# Side-chain replacements in a minibinder against a WXG100 protein

The target was a WXG100 family type VII secretion target from Nocardioidaceae.

Target sequence: MSVMGLEYTRLLRSVTDWQQLSELMTGSQQELSAASIAGLPPSAQPAGALFLERWSGFAGESALIAQGFVDALSAAADDYRNSDDTVDQRYAQLDGRLGSER

Starting binder sequence: MSRSLEEAYGLSDEEATREFEELAEAVPPDRENPVLEVPARRSPSDEERSGRIDELALAEGVDPEKARRYLEYLAQ

In silico complex, binder last:
Amino acid sequence: MSVMGLEYTRLLRSVTDWQQLSELMTGSQQELSAASIAGLPPSAQPAGALFLERWSGFAGESALIAQGFVDALSAAADDYRNSDDTVDQRYAQLDGRLGSER
Amino acid sequence: MSRSLEEAYGLSDEEATREFEELAEAVPPDRENPVLEVPARRSPSDEERSGRIDELALAEGVDPEKARRYLEYLAQ
């Protein structure tokens, strides 16, 4: 129970959520990248390629976005943990950014 | 020894084309990625690590079993 601030716990859980999404989307991109249209009839190959291109692009972009959140939130959590006995009201900052009723 | 889509799923060449076109159009090329609008609301409840393509399909409103079926065919 070394760090028990509610704000710190929320940051760590958010990092975990975004990391999980990043990993899922990276895995999806890898599966799509491993797929091949060679087994499709020639008339269907353009449609198969378009499917793979669009879905792998979405998965890759989503993974990058999620990783960006992981990096930003991890840095915020590290700052929180490394704060010396500060009376800073950073909790209000974080809550205000997210909005409690949105 | 790969199997054709007709042998695996009863799809003609035209039906296969249509199915993949529908899947591709679910993810339009110039649409803003909906993940950008997701707040950090997803909590890791239960072990939800199954179905990596399922998450893509659900985000786009596509039947996850359909997307997985055709992806697995292309991966064989």

All structures and effects on binding described here were computed, and none has been tested by experiment.

## Variant 1: A16T and V62I

After A16T and V62I, predicted affinity was lower than that of the starting design, the initial reference. Binder Ala16 in helix 2 had only grazed target Ala44, while loop residue Val62 had rested against target Trp55. The variant could not be placed reliably on the target, so contacts could not show which replacement was responsible. Neither was kept.

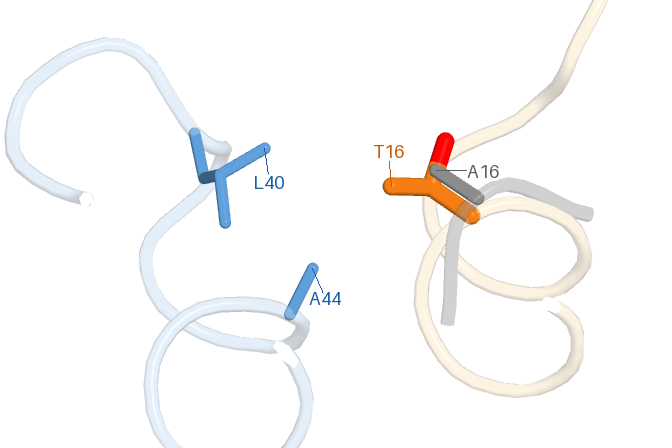
Binder replacement A16T, with the old side chain in gray, the new one in orange, and target Leu40 and Ala44 in blue. The close-ups each come from a single predicted structure, whose polar contacts are dashed; the description keeps to bonds found in a majority of the models.

## Variant 2: V35I

In terms of predicted binding, V35I made the binder superior to the reference. In helix 3, Val35 had touched target Ser62 and Ile65. Isoleucine, one carbon larger, kept Ser62 and exchanged Ile65 for target Leu21, while neighboring binder Leu36 gained target Trp18. Better coverage of this hydrophobic patch plausibly explained the gain. This variant became the reference.

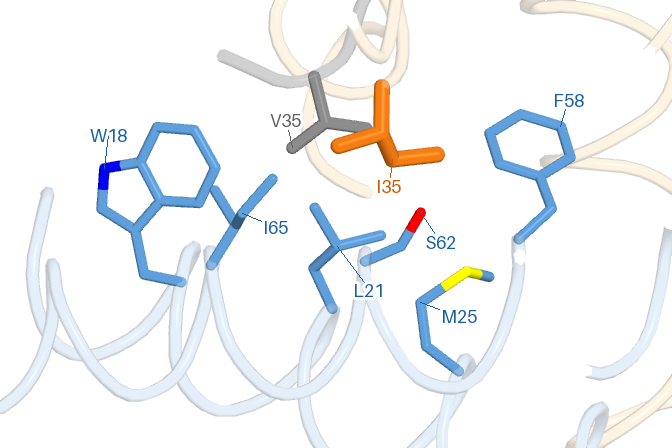
V35I among target Trp18, Leu21, Met25, Phe58, Ser62 and Ile65.

## Variant 3: F20V, R41E and L74R

The F20V, R41E and L74R variant was expected to bind far less avidly than the reference and was discarded. Binder Phe20 and Leu74 had both covered target Leu40 and Phe51, whereas binder Arg41 had scarcely reached the target. No dependable model of the complex emerged. Shrinking one nonpolar side chain and giving the other a charge may have disrupted their shared patch, although the effects could not be separated.

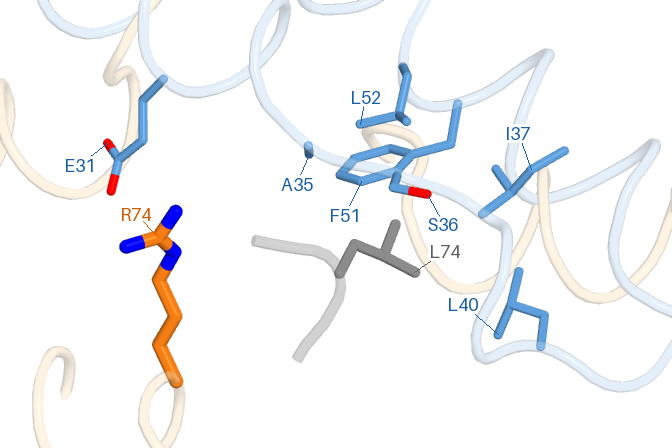
L74R, overlaid on the reference pose, near target Ser36, Leu40, Phe51 and Leu52.

## Variant 4: M1I and P34A

At the binder's amino terminus and in helix 3, M1I and P34A greatly weakened predicted binding. Met1 had merely brushed target Gly39, and Pro34 had lain against target Phe58. The variant's binding geometry was uncertain. Proline restricts the backbone and often suits the start of a helix, so its loss may have mattered, but it was not tested alone. The reference was retained.

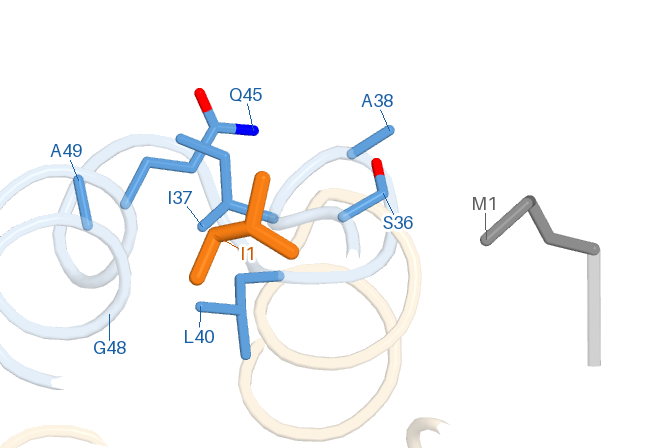
M1I, superimposed on the reference pose, near target Ser36, Ile37, Ala38 and Leu40.

## Variant 5: R41N, R52K and Y73K

The R41N, R52K and Y73K variant was predicted to bind much less strongly and was set aside. Binder Arg41 had been peripheral, but Arg52 had formed a salt bridge with target Glu31. Binder Tyr73 had covered target Leu40 and hydrogen-bonded to the backbone of Gly39. Lysine reproduces neither arginine's branched charged group nor tyrosine's ring, a possible explanation that could not be checked without a reliable pose.

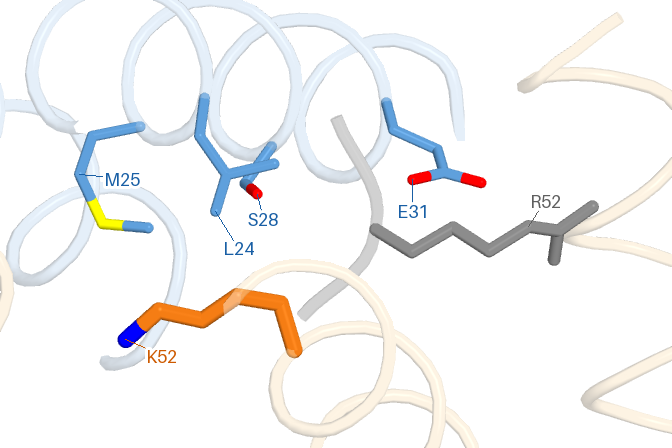
R52K, laid onto the reference pose, with target Leu24, Met25, Ser28 and Glu31.

## Variant 6: V27F and R52K

The combination of V27F and R52K was judged detrimental to predicted binding. Binder Phe27 touched target Arg54, Trp55 and Phe58, as valine had, but lacked its backbone hydrogen bond to Arg54. Binder Lys52 lost arginine's salt bridge to target Glu31 and the backbone hydrogen bond to Ser28. Either site could have accounted for the decline, and both replacements were dropped.

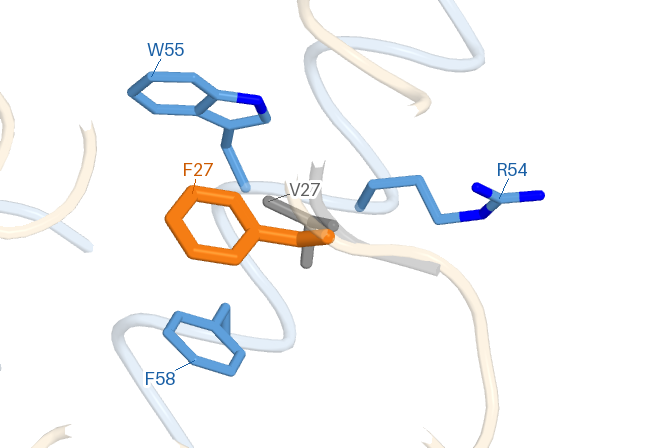
V27F beside target Arg54, Trp55 and Phe58.

## Variant 7: E21L, L36E and R52K

Following E21L, L36E and R52K, computed affinity fell, leaving the reference in place. Binder Leu21 made fuller contact with target Ala47. However, where binder Leu36 had reached target Trp18, Ile65 and Phe69, glutamate retained only Ile65, suggesting that a carboxylate suited this aromatic surface poorly. Binder Lys52 again lacked the salt bridge, so the loss could not be assigned to position 36 alone.

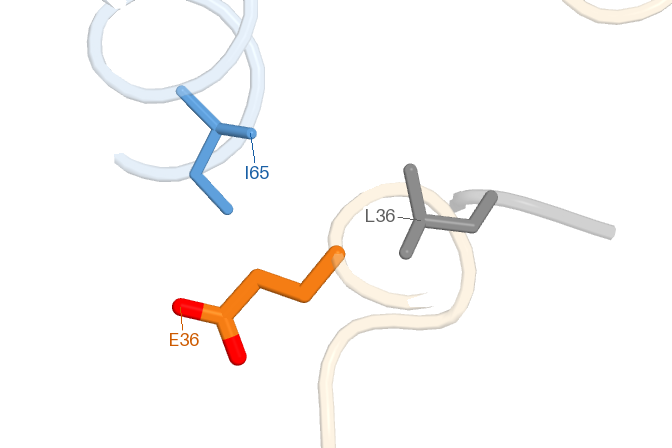
L36E near target Ile65, with the old binder laid onto the new pose.

## Variant 8: V27L and E55M

For modeled binding, V27L with E55M was inferior to the reference and was not adopted. Binder Leu27 kept target Trp55 and Phe58 but lost Arg54. In helix 5, binder Glu55 had leaned on target Met25, whereas its methionine replacement found no consistent partner. Both larger residues tried at position 27 lost the backbone hydrogen bond, hinting that compact valine fitted this loop better.

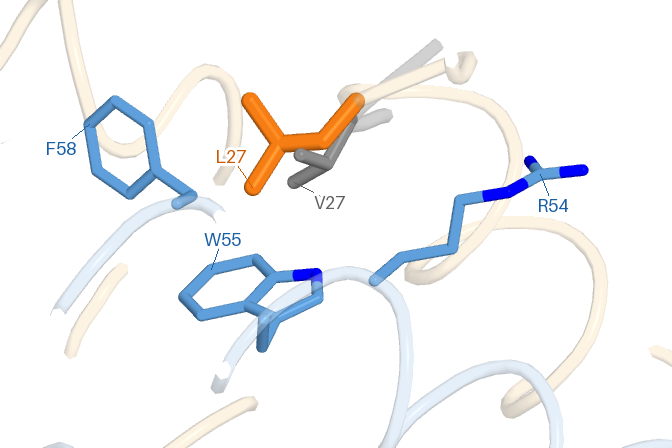
V27L with target Arg54, Trp55 and Phe58.

## Variant 9: P39Y and E60N

The P39Y and E60N variant was expected to bind more avidly than the reference. Binder Pro39 had made no lasting contact, but tyrosine reached target Trp18 and Leu21. Binder Asn60 stayed against target Phe58, as glutamate had. The added ring, the removal of a proline within helix 3, or the loss of charge beside Phe58 could each have helped. Both replacements joined V35I in the new reference.

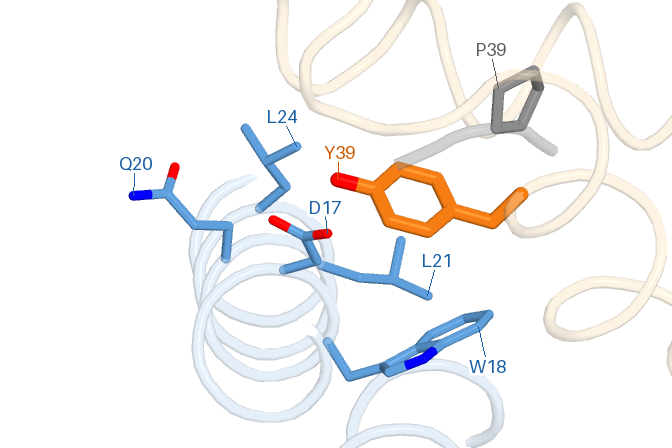
P39Y near target Asp17, Trp18, Gln20, Leu21 and Leu24.

## Variant 10: R31L

In the binder loop preceding helix 3, R31L sharply weakened predicted binding and was rejected. Arg31 had only skimmed target Phe58, and leucine made similarly faint contact with target Glu61. Meanwhile, binder Ile35 traded target Ile65 for Phe58. These small contact changes did not explain so large an effect.

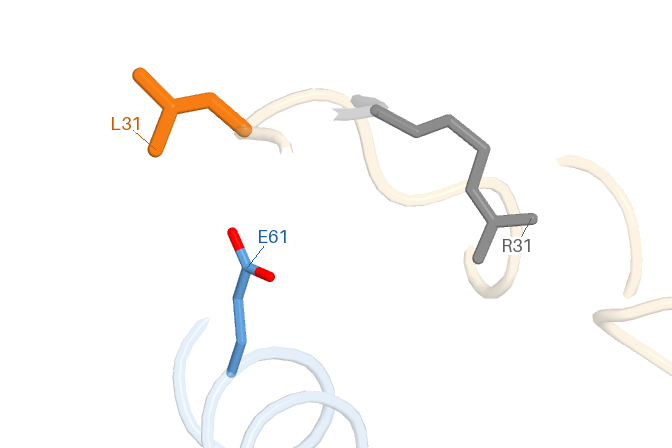
R31L and target Glu61, with the old binder superimposed on the new pose.

## Variant 11: N60F

The N60F variant was predicted to bind less strongly, so asparagine stayed. Phenylalanine contacted the same target residue, Phe58. Elsewhere, binder Ala59 lost target Phe58 and binder Leu36 lost target Ile65, although new contacts formed with target Leu21 and Leu24. The bulky ring may have disturbed the surrounding fit more than aromatic pairing could repay.

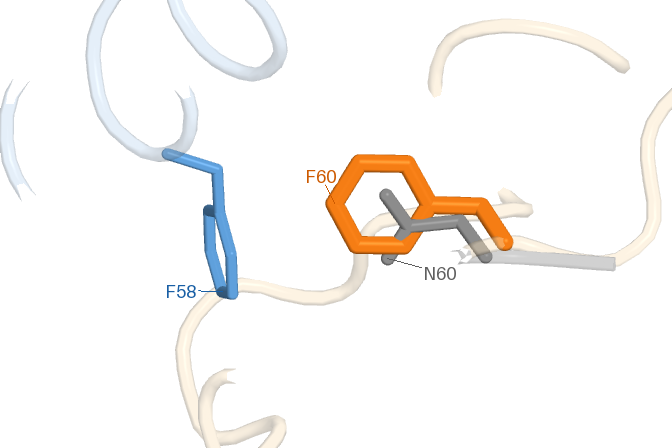
N60F beside target Phe58.

## Variant 12: L71N

The computed verdict on L71N was that it severely harmed binding. Leu71 in binder helix 6 had nestled against target Glu31 and Leu32, and with asparagine no trustworthy arrangement of the complex was found. A polar amide is costly to bury without hydrogen-bond partners, which probably made it a poor substitute. Leucine was retained.

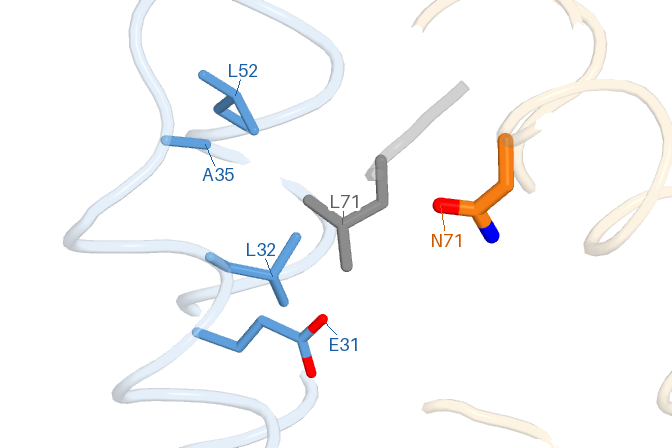
L71N, placed on the reference pose, among target Glu31, Leu32, Ala35 and Leu52.

## Variant 13: L36F, E47R and L56M

With L36F, E47R and L56M, predicted affinity improved. Binder Phe36 preserved leucine's contacts with target Trp18, Ile65 and Phe69 and extended to Leu21, Ser62 and Ala66. In helix 4, binder Glu47 had lacked a stable partner, whereas arginine formed a salt bridge with target Asp17. Binder Met56 kept target Met25, Trp55, Phe58 and Ala59 but gave up Ser28.

Broader hydrophobic packing and complementary charge were both plausible contributors, though no replacement was isolated. All three were carried into the new reference.

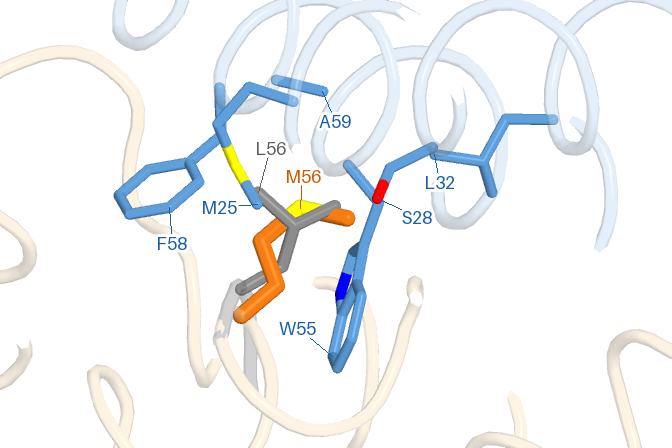
L56M among target Met25, Ser28, Leu32, Trp55, Phe58 and Ala59.

## Variant 14: F20L

In binder helix 2, F20L left predicted binding about the same. Leucine reached target Leu40, Ala47, Gly48 and Phe51, just as phenylalanine had, although binder Thr17 lost its hydrogen bond to the backbone of target Ser43. A sizable nonpolar side chain apparently sufficed without being aromatic. The reference kept Phe20.

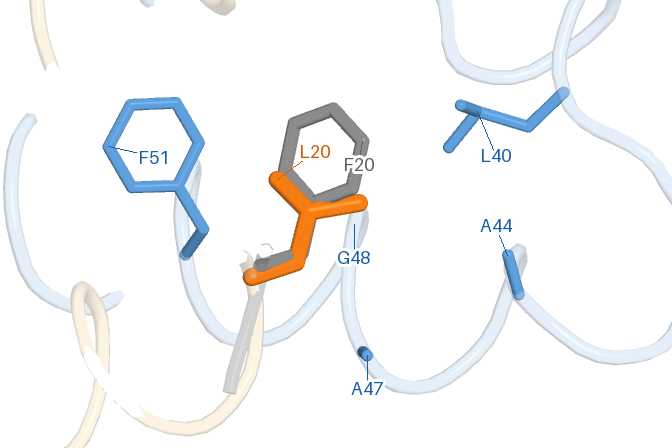
F20L with target Leu40, Ala44, Ala47, Gly48 and Phe51.

## Variant 15: I53A and A57T

In terms of modeled binding, I53A and A57T made the binder far inferior to the reference, and neither was kept. Ile53 in helix 5 had spanned target Leu32 and Trp55, but alanine lost both and only grazed target Ser28. Binder position 57 touched Trp55 before and after. A cavity at position 53 was a likely cause, although crowding by the branched threonine could not be excluded.

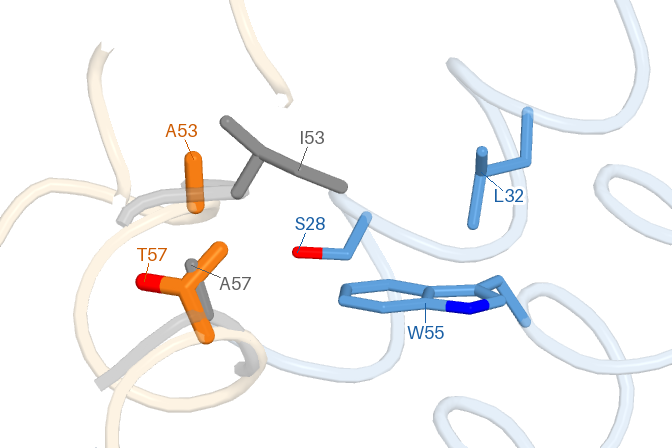
I53A and A57T near target Ser28, Leu32 and Trp55.

## Variant 16: N60Y, Y73L and L74K

The N60Y, Y73L and L74K variant was expected to bind far less avidly than the reference and was discarded. It yielded no credible pose, leaving only the former contacts as clues. Tyrosine added bulk where binder Asn60 had met target Phe58, and Y73L removed the hydroxyl available to the backbone of target Gly39. Like L74R, L74K introduced a charge where leucine had covered target Leu40, Phe51 and Leu52. Any of these might have contributed.

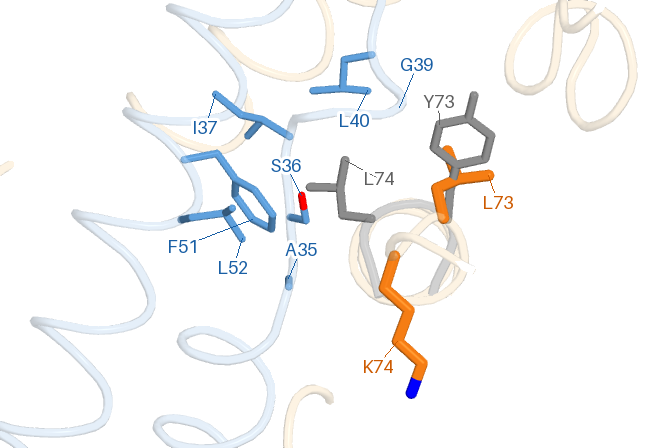
L74K and Y73L near target Ser36, Gly39, Leu40, Phe51 and Leu52.

## The resulting design and the target's preferences

The best design was variant 13, which carried V35I, L36F, P39Y, E47R, L56M and E60N. It was predicted to bind far better than the starting design, and its interface was modeled with confidence.

Final binder sequence: MSRSLEEAYGLSDEEATREFEELAEAVPPDRENPIFEVYARRSPSDRERSGRIDEMALANGVDPEKARRYLEYLAQ

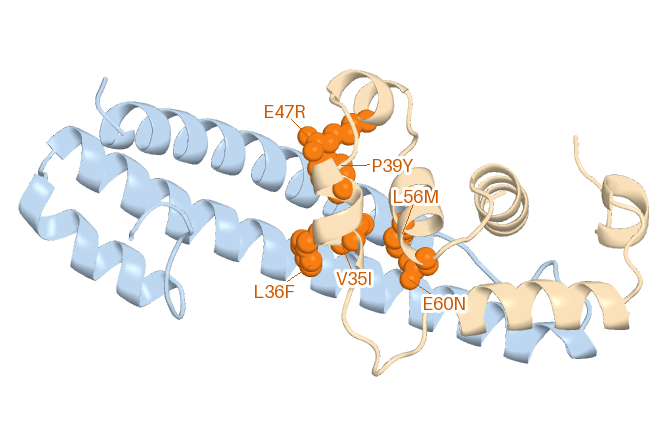
The whole final complex, with the target in pale blue, the binder in pale orange, and side chains that differ from the start as orange spheres.

The predictions favored broad coverage of the target's hydrophobic surface. Around target Trp18 and Leu21, that meant larger side chains on binder helix 3: isoleucine at 35 and aromatic rings at 36 and 39. Around target Leu32, Trp55 and Phe58, it meant substantial nonpolar residues at binder positions 53, 56 and 71, flanked by compact Val27, Pro34 and Asn60. Target Leu40 and Phe51 were well served by binder Leu74 and either phenylalanine or leucine at 20, with Tyr73 alongside.

The favored design also paired binder Arg47 with target Asp17 and binder Arg52 with target Glu31, while binder Asn33 hydrogen-bonded to target Glu61 and Ser62.

Single replacements in the binder argued most directly against polar asparagine at 71, bulky phenylalanine at 60, and leucine in place of Arg31, despite that arginine's faint contact. With less certainty, because the changes came in combinations, the predictions also favored avoiding charge at 36 and 74, lysine at 52, enlargement of Val27, truncation of Ile53, and loss of Pro34 or Tyr73.